# Antibody Fv design against ComFB

The target is competence protein ComFB from Bacillus subtilis.

Target sequence: MLVNSKEIVMKELLDRYMDQLHMACTCQVCQNDVLALSLNKVSPSYVTDFKKIAYTKAELVDKQKNTAMLVILAESAAVVSESPSDLCQTKQEEAFIN

Starting Fv, with each chain numbered sequentially: VH: QVQLVQSGAEVKKPGSSVKVSCKASGGTISSRLAHWVRQAPGQGLEYLGYINPNSDSTNYNEKFKGRVTITADKSTSTAYMELSSLRSEDTAVYYCARYLYPSNGNRELYWGQGTMVTVSS VL: DVVMTQSPLSLPVTLGQPASISCRSSQSLLFVGRYHALYWFQQRPGQSPRRLIYKASNRASGVPDRFSGSGSGTDFTLKISRVEAEDVGVYYCMQDVEGLWTFGQGTKLEIK

Here is the predicted structure of the unmutated complex.
Amino acid sequence: MLVNSKEIVMKELLDRYMDQLHMACTCQVCQNDVLALSLNKVSPSYVTDFKKIAYTKAELVDKQKNTAMLVILAESAAVVSESPSDLCQTKQEEAFIN
Amino acid sequence: QVQLVQSGAEVKKPGSSVKVSCKASGGTISSRLAHWVRQAPGQGLEYLGYINPNSDSTNYNEKFKGRVTITADKSTSTAYMELSSLRSEDTAVYYCARYLYPSNGNRELYWGQGTMVTVSS
Amino acid sequence: DVVMTQSPLSLPVTLGQPASISCRSSQSLLFVGRYHALYWFQQRPGQSPRRLIYKASNRASGVPDRFSGSGSGTDFTLKISRVEAEDVGVYYCMQDVEGLWTFGQGTKLEIK
């Protein structure tokens, strides 16, 4: 297998802190846009071994690294909330009605 | 109209378990955390924990670890809180709370109406 | 554990006069440098809690402008500029800076 373990860690942080990120819309499109912006701002951590995913997840208990990734998530959440994609489910529903 | 509706009041014996439900209805239902809070008669608010309904990730107040289990059913927009090994001190009103996105209103933190659980022999 | 301490615990106020409630936390409530994760709730007798203030100073939807929140770091204040009869109830501060909620003890506001 080949996996960027940062995707797993970042998604876990998004799930854990969903309320505190204050996203205007939490549809899957908006969540994915937040994750994409965030992952493009961190160094990838590719692994080919399941055991190494566990090492990257252990970094979630390191407050300094946890906080650094949360800062990036919060920044991305603000960007997406101000300018959601045309594919956003809330925006699609509004466009259909109007 | 957006609301959180909880299951009805329960009377339980010490040592048993209770499971309270909280159903979100109305508006666009978000994948936000479902929180559980209780309030003993005449006392303040006490937090139990939360679940993320999409990932089933939970986090519990340490005081209740081992006795509380929070679950969710995404298909029915319902969260559940189960408290086991009940004691008289667990007599309280149990509330759920979560952010909801109403179709024609403001995003806000909503609270259920509360579920009275009485533990007595 | 983030400990939240309110004062006073009982607050008798004359109708039409201002009221002030203090909340202190055992650690900073600044969430990732962006906002203070401090909230104020009102619970009227026999009702569920209702959010008044979020992010320390923002009024929730439908909250009258006589309610205001302020503070930073570890010290926060809820003010009511002119107390009305409908303001009777218990007021709680709450934080979620690390995900789990903790509440202050509550402040019972009464008209004297």
């Amino acid at each position: 297998m080949l996996v960027n373990s940062k995707e797993i860690v970042m998604k876990e942080l998004l799930d854990r802190y969903m309320d505190q990120l204050h996203m205007a819309c939490t549809c899957q499109v908006c969540q994915n846009d937040v994750l994409a912006l965030s992952l493009n701002k961190v160094s990838p951590s590719y692994v080919t071994d399941f055991k190494k995913i566990a090492y990257t997840k252990a970094e979630l208990v390191d407050k300094q690294k946890n906080t650094a990734m949360l800062v990036i998530l919060a920044e991305s959440a603000a960007v997406v909330s101000e300018s959601p994609s045309d594919l956003c489910q809330t925006k699609q529903e509004e466009a259909f009605i109007n | 109209q957006v609301q959180l509706v909880q299951s009805g009041a329960e009377v339980k014996k010490p040592g048993s378990s209770v499971k309270v439900s909280c159903k979100a209805s109305g508006g666009t239902i978000s994948s936000r955390l479902a929180h559980w809070v209780r309030q003993a008669p005449g006392q303040g608010l006490e937090y139990l924990g939360y679940i993320n309904p999409n990932s089933d990730s939970t986090n519990y107040n340490e005081k209740f670890k081992g006795r509380v289990t929070i679950t969710a059913d995404k298909s029915t927009s319902t969260a559940y809180m189960e408290l086991s090994s009940l004691r008289s001190e667990d007599t309280a009103v149990y509330y759920c709370a979560r952010y909801l996105y109403p179709s024609n209103g403001n995003r806000e933190l909503y609270w259920g109406q509360g579920t009275m659980v009485t533990v007595s022999s | 554990d983030v400990v939240m301490t309110q004062s006073p615990l009982s607050l008798p106020v004359t109708l039409g006069q201002p009221a002030s409630i203090s909340c202190r936390s055992s650690q900073s409530l600044l969430f990732v440098g962006r906002y203070h994760a401090l909230y104020w709730f009102q619970q009227r007798p026999g009702q569920s809690p209702r959010r008044l203030i979020y992010k320390a100073s923002n009024r929730a939807s439908g909250v009258p402008d006589r309610f205001s929140g302020s503070g930073s770091g570890t010290d926060f204040t809820l003010k009511i500029s002119r107390v009305e009869a409908e303001d009777v109830g218990v007021y709680y501060c709450m934080q979620d800076v690390e995900g789990l909620w903790t509440f202050g003890q509550g402040t019972k506001l009464e008209i004297k």

Every structure and binding effect described here is a computational prediction, not a measurement.

1. This round looks at heavy-chain Asn52→His, which is predicted to reduce binding. Asn52, in CDR-H2, only grazes target Asp15, whereas the larger histidine rests against it. Hydrogen bonds appear elsewhere, but heavy-chain Arg107 stops touching target His22. These mixed changes do not explain the loss. The starting design remains the baseline.

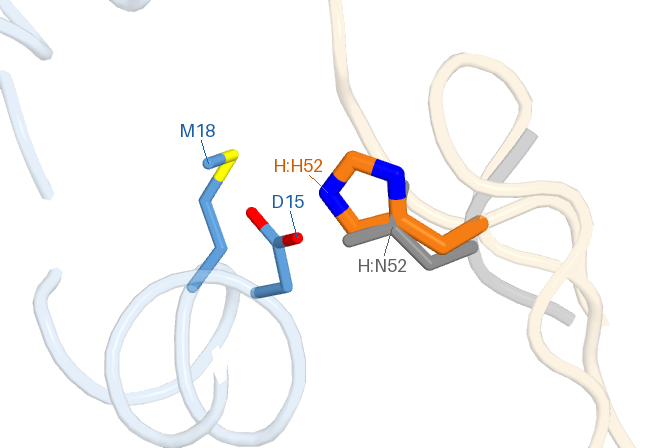
Heavy-chain Asn52→His beside target Asp15 and Met18, with the old side chain gray, the new one orange and target residues blue. Here and below, any dashes link polar atoms that lie close in one sampled model; the text goes by what most predictions agree on, which may be fewer bonds.

2. The predicted affinity of the heavy-chain Tyr101→Phe variant comes out slightly behind the baseline. This CDR-H3 tyrosine hydrogen-bonds to the backbone of target Met23 and touches Ala24. Phenylalanine lies against target Met23, Ala24 and Cys25 but has no hydroxyl, and its wider contact may not quite repay the missing bond. Tyrosine stays.

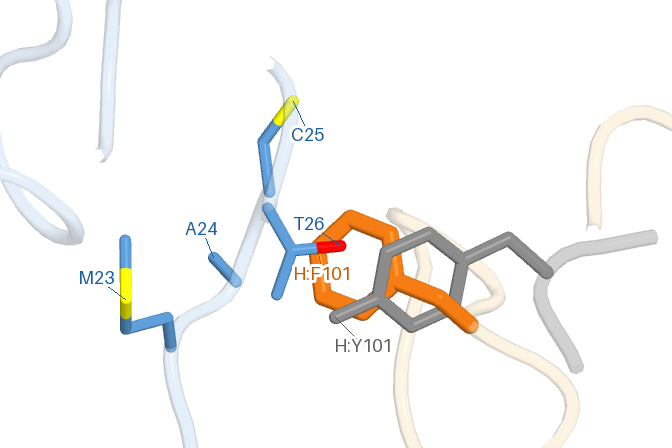
Heavy-chain Tyr101→Phe with target Met23, Ala24, Cys25 and Thr26.

3. As a result of light-chain Val32→Leu, a little predicted affinity is lost. Either residue at this CDR-L1 position meets target Leu70 and Val71, a hydrophobic patch on a helix. Leucine finds no new partner, which suggests that the shorter valine already fills the space. The replacement is dropped.

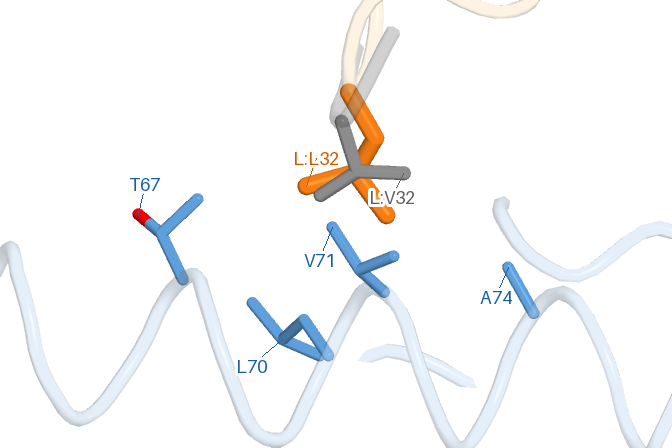
Light-chain Val32→Leu with target Thr67, Leu70, Val71 and Ala74.

4. Heavy-chain Arg32→Pro is expected to strengthen the complex. Arginine, in CDR-H1, lies against target Met18 and Thr26, while proline keeps only Met18. Heavy-chain Tyr101 gains a hydrogen bond to the backbone of target Thr26, and light-chain Tyr39 gains one to target His22. Proline restricts the backbone, so it may hold the loop in a useful shape. This variant becomes the baseline.

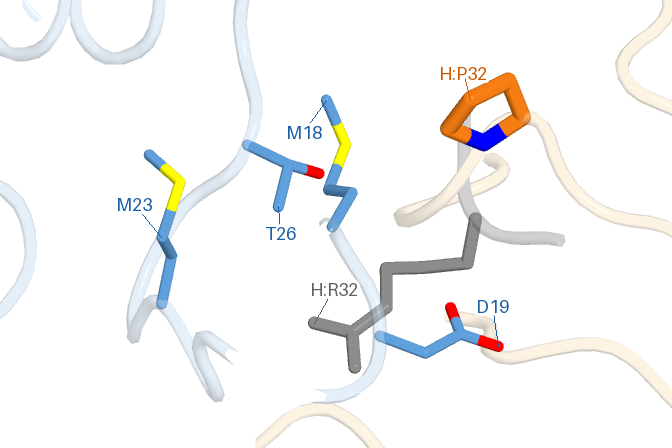
Heavy-chain Arg32→Pro with target Met18, Asp19, Met23 and Thr26.

5. Light-chain Tyr54→Thr yields a binder predicted to be about equivalent to the baseline. The framework tyrosine leans on target His22, which the short threonine hardly reaches. The ring contact seems dispensable, although new contacts from CDR-H1 could be masking a cost. The baseline keeps tyrosine.

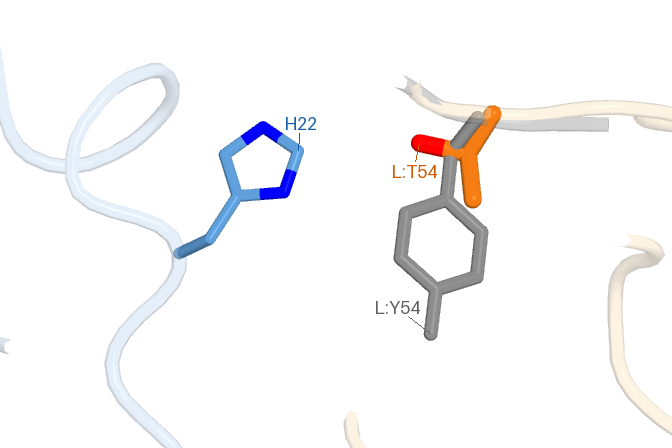
Light-chain Tyr54→Thr beside target His22.

6. For light-chain Phe31→His, the prediction is greatly weakened binding relative to the baseline. The CDR-L1 phenylalanine sits against target Tyr17 and Gln20. With histidine, the Fv cannot be placed reliably on the target, so its contacts cannot be interpreted. A smaller, more polar ring probably fails to replace a hydrophobic anchor. Phenylalanine stays.

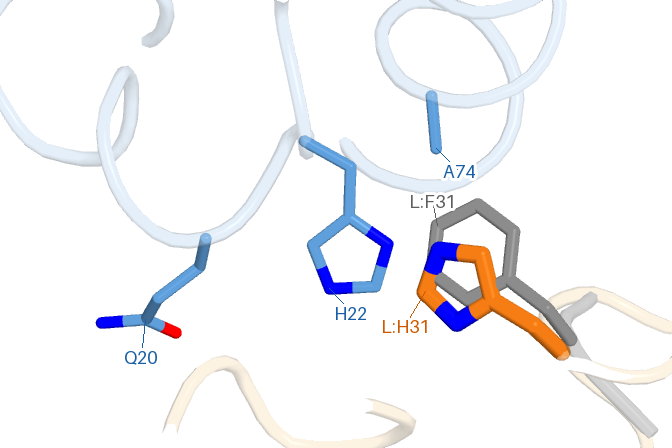
Light-chain Phe31→His, with the old binder laid onto the new pose, and target Gln20, His22 and Ala74.

7. This round looks at heavy-chain Leu33→Tyr, which is predicted to reduce binding. Tyrosine keeps this CDR-H1 position's contact with target Asp19 and adds hydrogen bonds to the target backbone at Asp15 and Arg16. However, heavy-chain Pro32 leaves target Met18, and heavy-chain Arg107 loses its bond to target Met23. Accommodating the bulky ring may cost more than the new bonds return. The baseline stands.

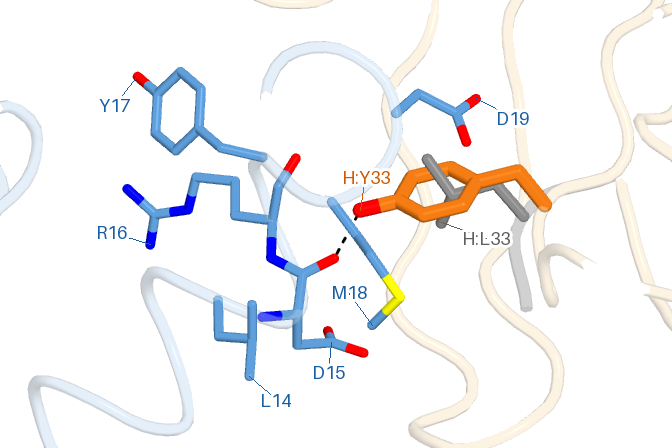
Heavy-chain Leu33→Tyr with the target stretch from Leu14 to Asp19.

8. The computed affinity of the heavy-chain Tyr101→Trp variant comes out behind the baseline. Tyrosine's hydrogen bond to the backbone of target Thr26 gives way to contact with target Ala24 and Cys25, and heavy-chain Arg107 loses its bond to target Met23. As in round 2, extra ring contact appears to be a poor trade along this target loop. Tryptophan is not kept.

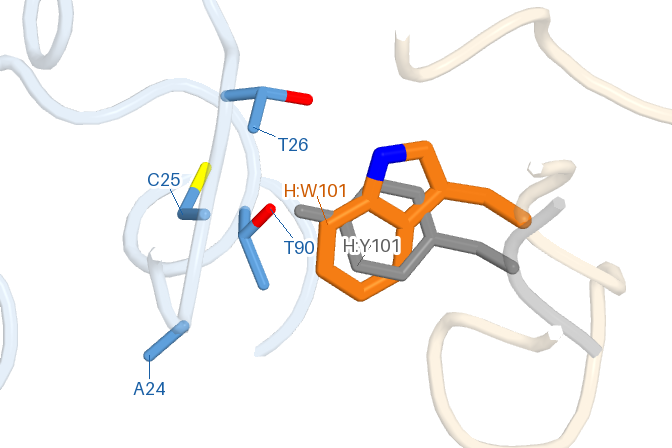
Heavy-chain Tyr101→Trp with target Ala24, Cys25, Thr26 and Thr90.

9. As a result of light-chain Arg34→Met, Lys55→His and Asp96→Asn together, predicted affinity is probably lost. The new residues keep their respective target partners, Ala74, His22 and Gln20. The Fv shifts, however, and CDR-H1 trades contacts with target Met18, Asp19 and Thr26 for others at Gln89, Thr90 and Glu93. No single replacement can be blamed, and none is carried forward.

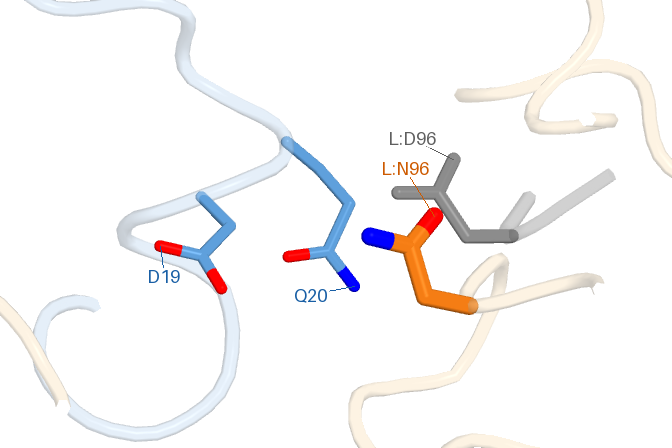
Light-chain Asp96→Asn with target Asp19 and Gln20.

10. Heavy-chain Pro32→Arg and Leu33→Asn, combined with light-chain Arg34→Ile, are expected to weaken the complex. The restored arginine forms a salt bridge with target Asp19, but heavy-chain Ser31 and His35 lose their hydrogen bonds to that residue. The asparagine and isoleucine scarcely reach the target. The salt bridge apparently cannot offset these losses, though the individual effects are not separable. The baseline is unchanged.

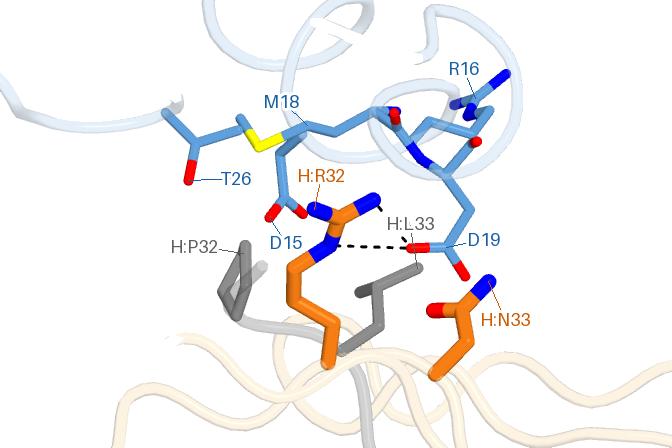
Heavy-chain Pro32→Arg and Leu33→Asn with target Arg16, Met18 and Asp19.

11. Light-chain Val32→Leu, now applied to the baseline carrying heavy-chain Pro32, yields a binder predicted to be looser. Leucine again meets target Leu70 and Val71 just as valine does, while CDR-H1 loses contacts with target Met18, Asp19 and Thr26. The extra bulk may disturb how the heavy chain sits. Valine stays.

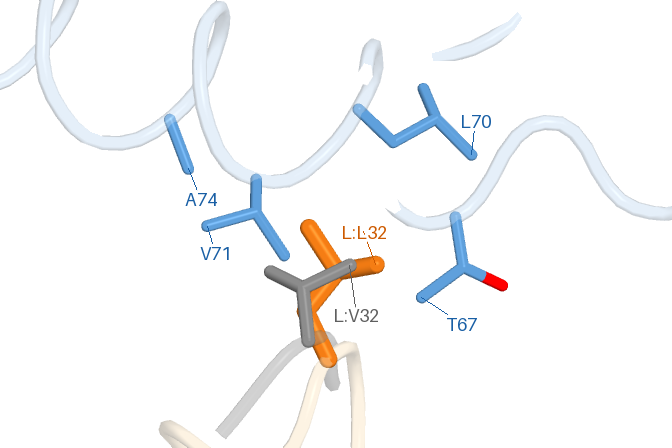
Light-chain Val32→Leu among target Thr67, Leu70, Val71 and Ala74.

12. For heavy-chain Leu33→Gln and Tyr101→Lys with light-chain Gly99→Pro, the prediction is greatly improved binding. Glutamine keeps leucine's contact with target Asp19 and hydrogen-bonds to the target backbone at Asp15 and Arg16. In CDR-L3, where glycine only brushed target Gln20, proline rests on target Arg16 and Tyr17 and may also stiffen the loop. Lysine gives up tyrosine's bond to target Thr26 and finds no lasting partner. Heavy-chain Asn52 and Ser55 gain hydrogen bonds to target Asp15. The credit belongs to the set, and all three replacements enter the baseline.

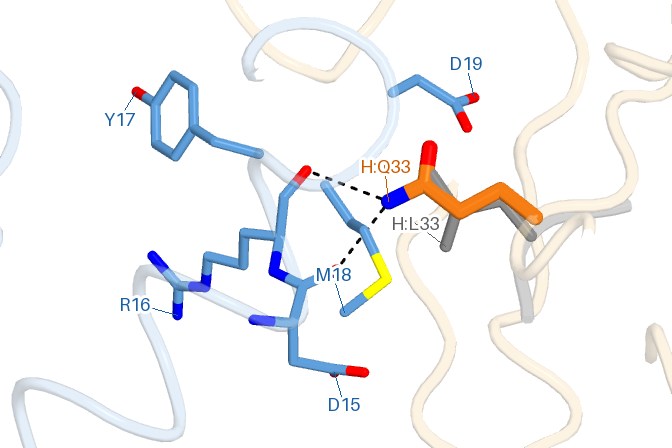
Heavy-chain Leu33→Gln with the target stretch from Asp15 to Asp19.

13. This round looks at heavy-chain Gln33→Asp and Asn54→Tyr with light-chain Arg34→Lys, which together leave predicted binding about the same. Aspartate loses glutamine's bonds to the target backbone and puts a like charge beside target Asp19. Tyrosine, replacing a barely engaged CDR-H2 asparagine, hydrogen-bonds to target Thr26 and Cys27 and touches Gln31. Lysine keeps the contact with target Ala74. Gains and losses may cancel, and the set is not adopted.

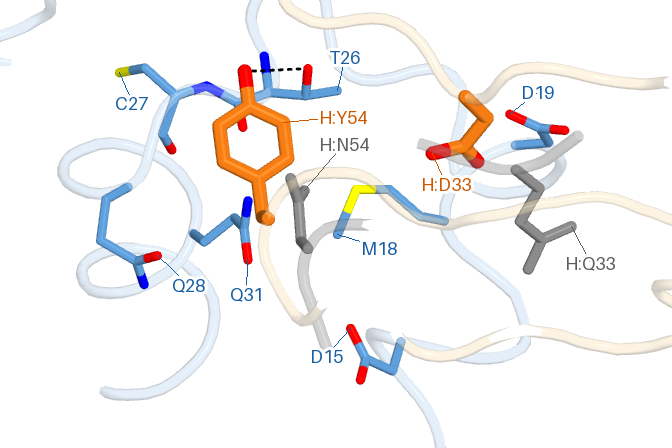
Heavy-chain Asn54→Tyr and Gln33→Asp with target Asp19, Thr26, Cys27 and Gln31.

14. The predicted affinity of the heavy-chain Tyr99→Leu variant comes out slightly ahead of the baseline. Both residues at this CDR-H3 position lie against target Asp19. Light-chain Tyr35 gains contact with target Gln20, while light-chain Lys55 loses a hydrogen bond to target His22. The contacts offer no clear reason for the small gain, but a ring seems unnecessary here. Leucine joins the baseline.

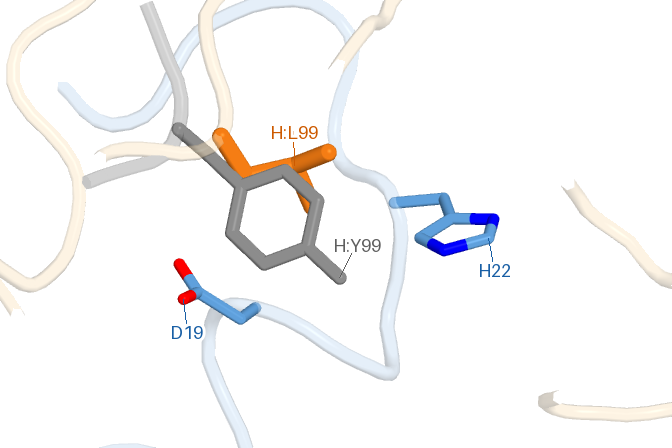
Heavy-chain Tyr99→Leu with target Asp19 and His22.

15. As a result of heavy-chain Arg107→Ile, predicted affinity is essentially neither gained nor lost. The CDR-H3 arginine touches target His22 and hydrogen-bonds to the backbone of Met23, whereas isoleucine only skims target Met23 and Ala24. Arginine's contacts may be worth little, or a new bond from heavy-chain Ser31 to target Asp19 may compensate. Arginine stays.

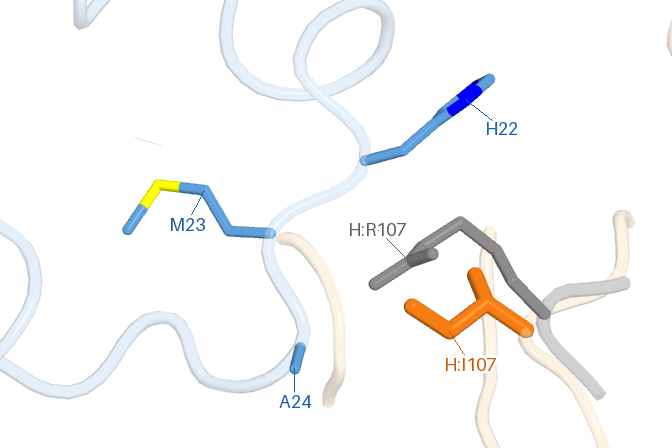
Heavy-chain Arg107→Ile with target His22, Met23 and Ala24.

16. Light-chain Asp96→Lys is expected to leave the strength of the complex about unchanged. This CDR-L3 position hydrogen-bonds to target Gln20 through its own backbone, and lysine does the same. Such a bond needs no particular side chain, which probably explains why even a charge reversal is tolerated. The baseline keeps aspartate.

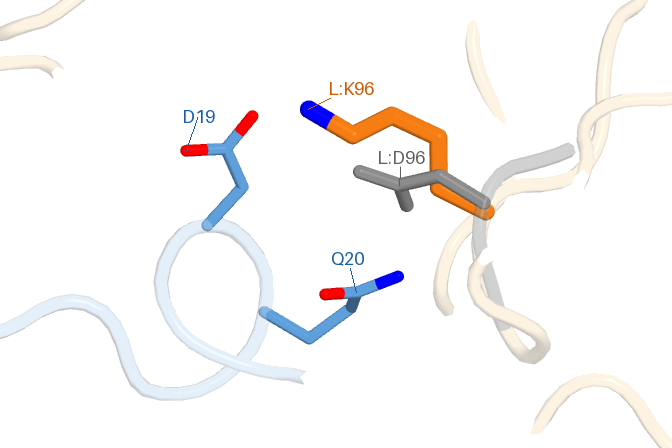
Light-chain Asp96→Lys with target Asp19 and Gln20.

17. Heavy-chain Gln33→Thr yields a binder modelled as roughly equivalent to the baseline. Threonine still touches target Asp19 but makes none of glutamine's hydrogen bonds, while heavy-chain Ser31 gains a bond to that aspartate. This cautions against crediting the gain in round 12 to glutamine's bonds alone. Glutamine is retained.

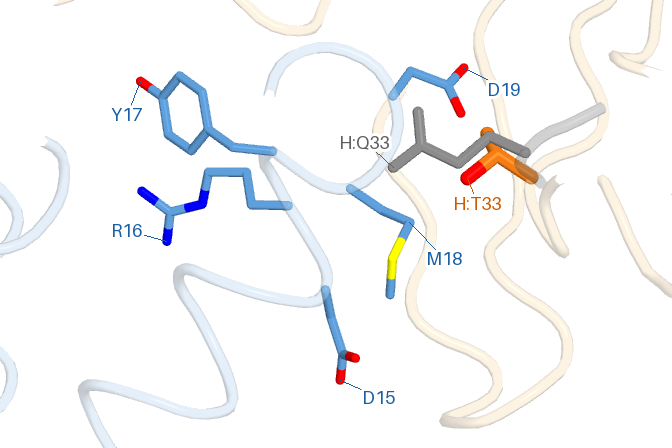
Heavy-chain Gln33→Thr with the target stretch from Asp15 to Asp19.

18. For light-chain Arg34→Leu, the prediction is weakened binding relative to the baseline. The CDR-L1 arginine lies along target Ala74 and Glu75, whereas leucine hardly reaches Ala74. A long side chain seems to suit this helix, and a positive charge may help near the glutamate, although no salt bridge is seen. Arginine stays.

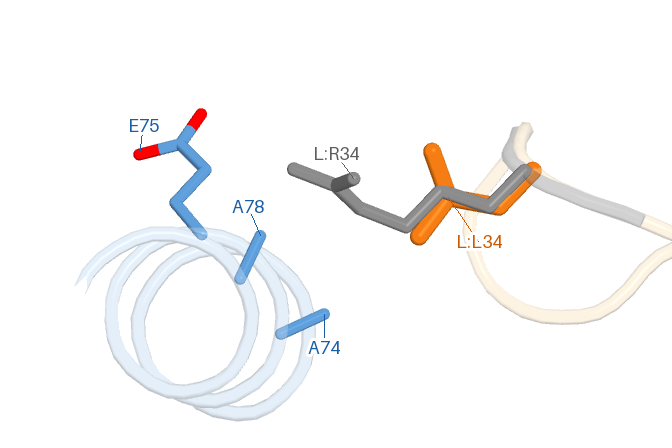
Light-chain Arg34→Leu with target Ala74, Glu75 and Ala78.

19. This round looks at heavy-chain Arg107→Met, which is predicted to make little difference to binding. Methionine gives up arginine's contact with target His22 and its bond to Met23, and heavy-chain Ser31 again gains a bond to target Asp19. The match with round 15 suggests that this arginine is replaceable. The baseline stands.

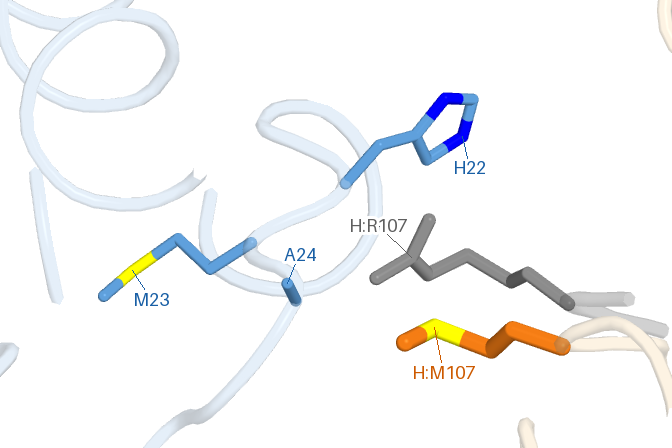
Heavy-chain Arg107→Met with target His22, Met23 and Ala24.

The best design overall is the baseline from round 14, predicted to bind far better than the start and modelled with a confident interface. It carries heavy-chain Arg32→Pro, Leu33→Gln, Tyr99→Leu and Tyr101→Lys, plus light-chain Gly99→Pro.

Final Fv: VH: QVQLVQSGAEVKKPGSSVKVSCKASGGTISSPQAHWVRQAPGQGLEYLGYINPNSDSTNYNEKFKGRVTITADKSTSTAYMELSSLRSEDTAVYYCARLLKPSNGNRELYWGQGTMVTVSS VL: DVVMTQSPLSLPVTLGQPASISCRSSQSLLFVGRYHALYWFQQRPGQSPRRLIYKASNRASGVPDRFSGSGSGTDFTLKISRVEAEDVGVYYCMQDVEPLWTFGQGTKLEIK

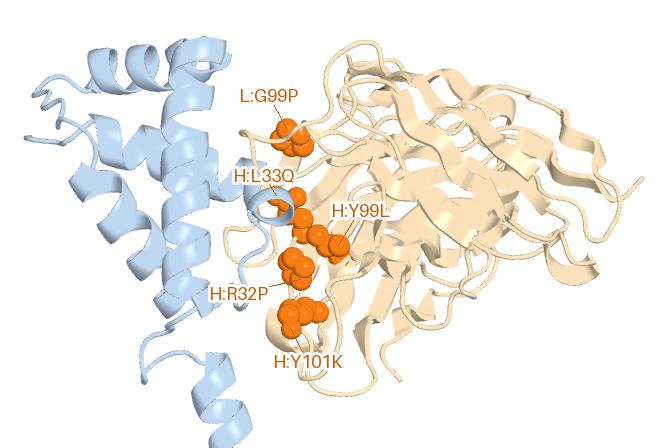
The whole final complex, with the target pale blue, the binder pale orange and side chains that differ from the start as orange spheres.

Against ComFB, the predictions favor a binder that grips the target stretch from Asp15 to His22 and also reaches the helix bearing Leu70 to Glu75. On the light chain, they favor a hydrophobic ring at 31 against target Tyr17 and Gln20, a compact valine at 32 against target Leu70 and Val71, and a long, probably positive side chain at 34 beside target Ala74. Histidine at light-chain 31 and leucine at 32 or 34 are best avoided.

On the heavy chain, the favored design offers hydrogen-bond donors to the target's aspartates: His35 to target Asp19, and Asn52, Ser55 and Ser57 to target Asp15. Of these donors, only Asn52 is varied, and histidine fares worse. Proline is favored at heavy-chain 32, and leucine slightly at heavy-chain 99. Heavy-chain Gln33 and Lys101 with light-chain Pro99 are favored as a set, in which threonine serves about as well as glutamine.

The predictions disfavor tyrosine at heavy-chain 33 and tryptophan or, mildly, phenylalanine at heavy-chain 101, even though each makes new contacts. Heavy-chain 107 and light-chain 54 and 96 tolerate the single replacements tried. Overall, the predictions favor side chains that fit the existing interface over bulkier ones that simply touch more of the target.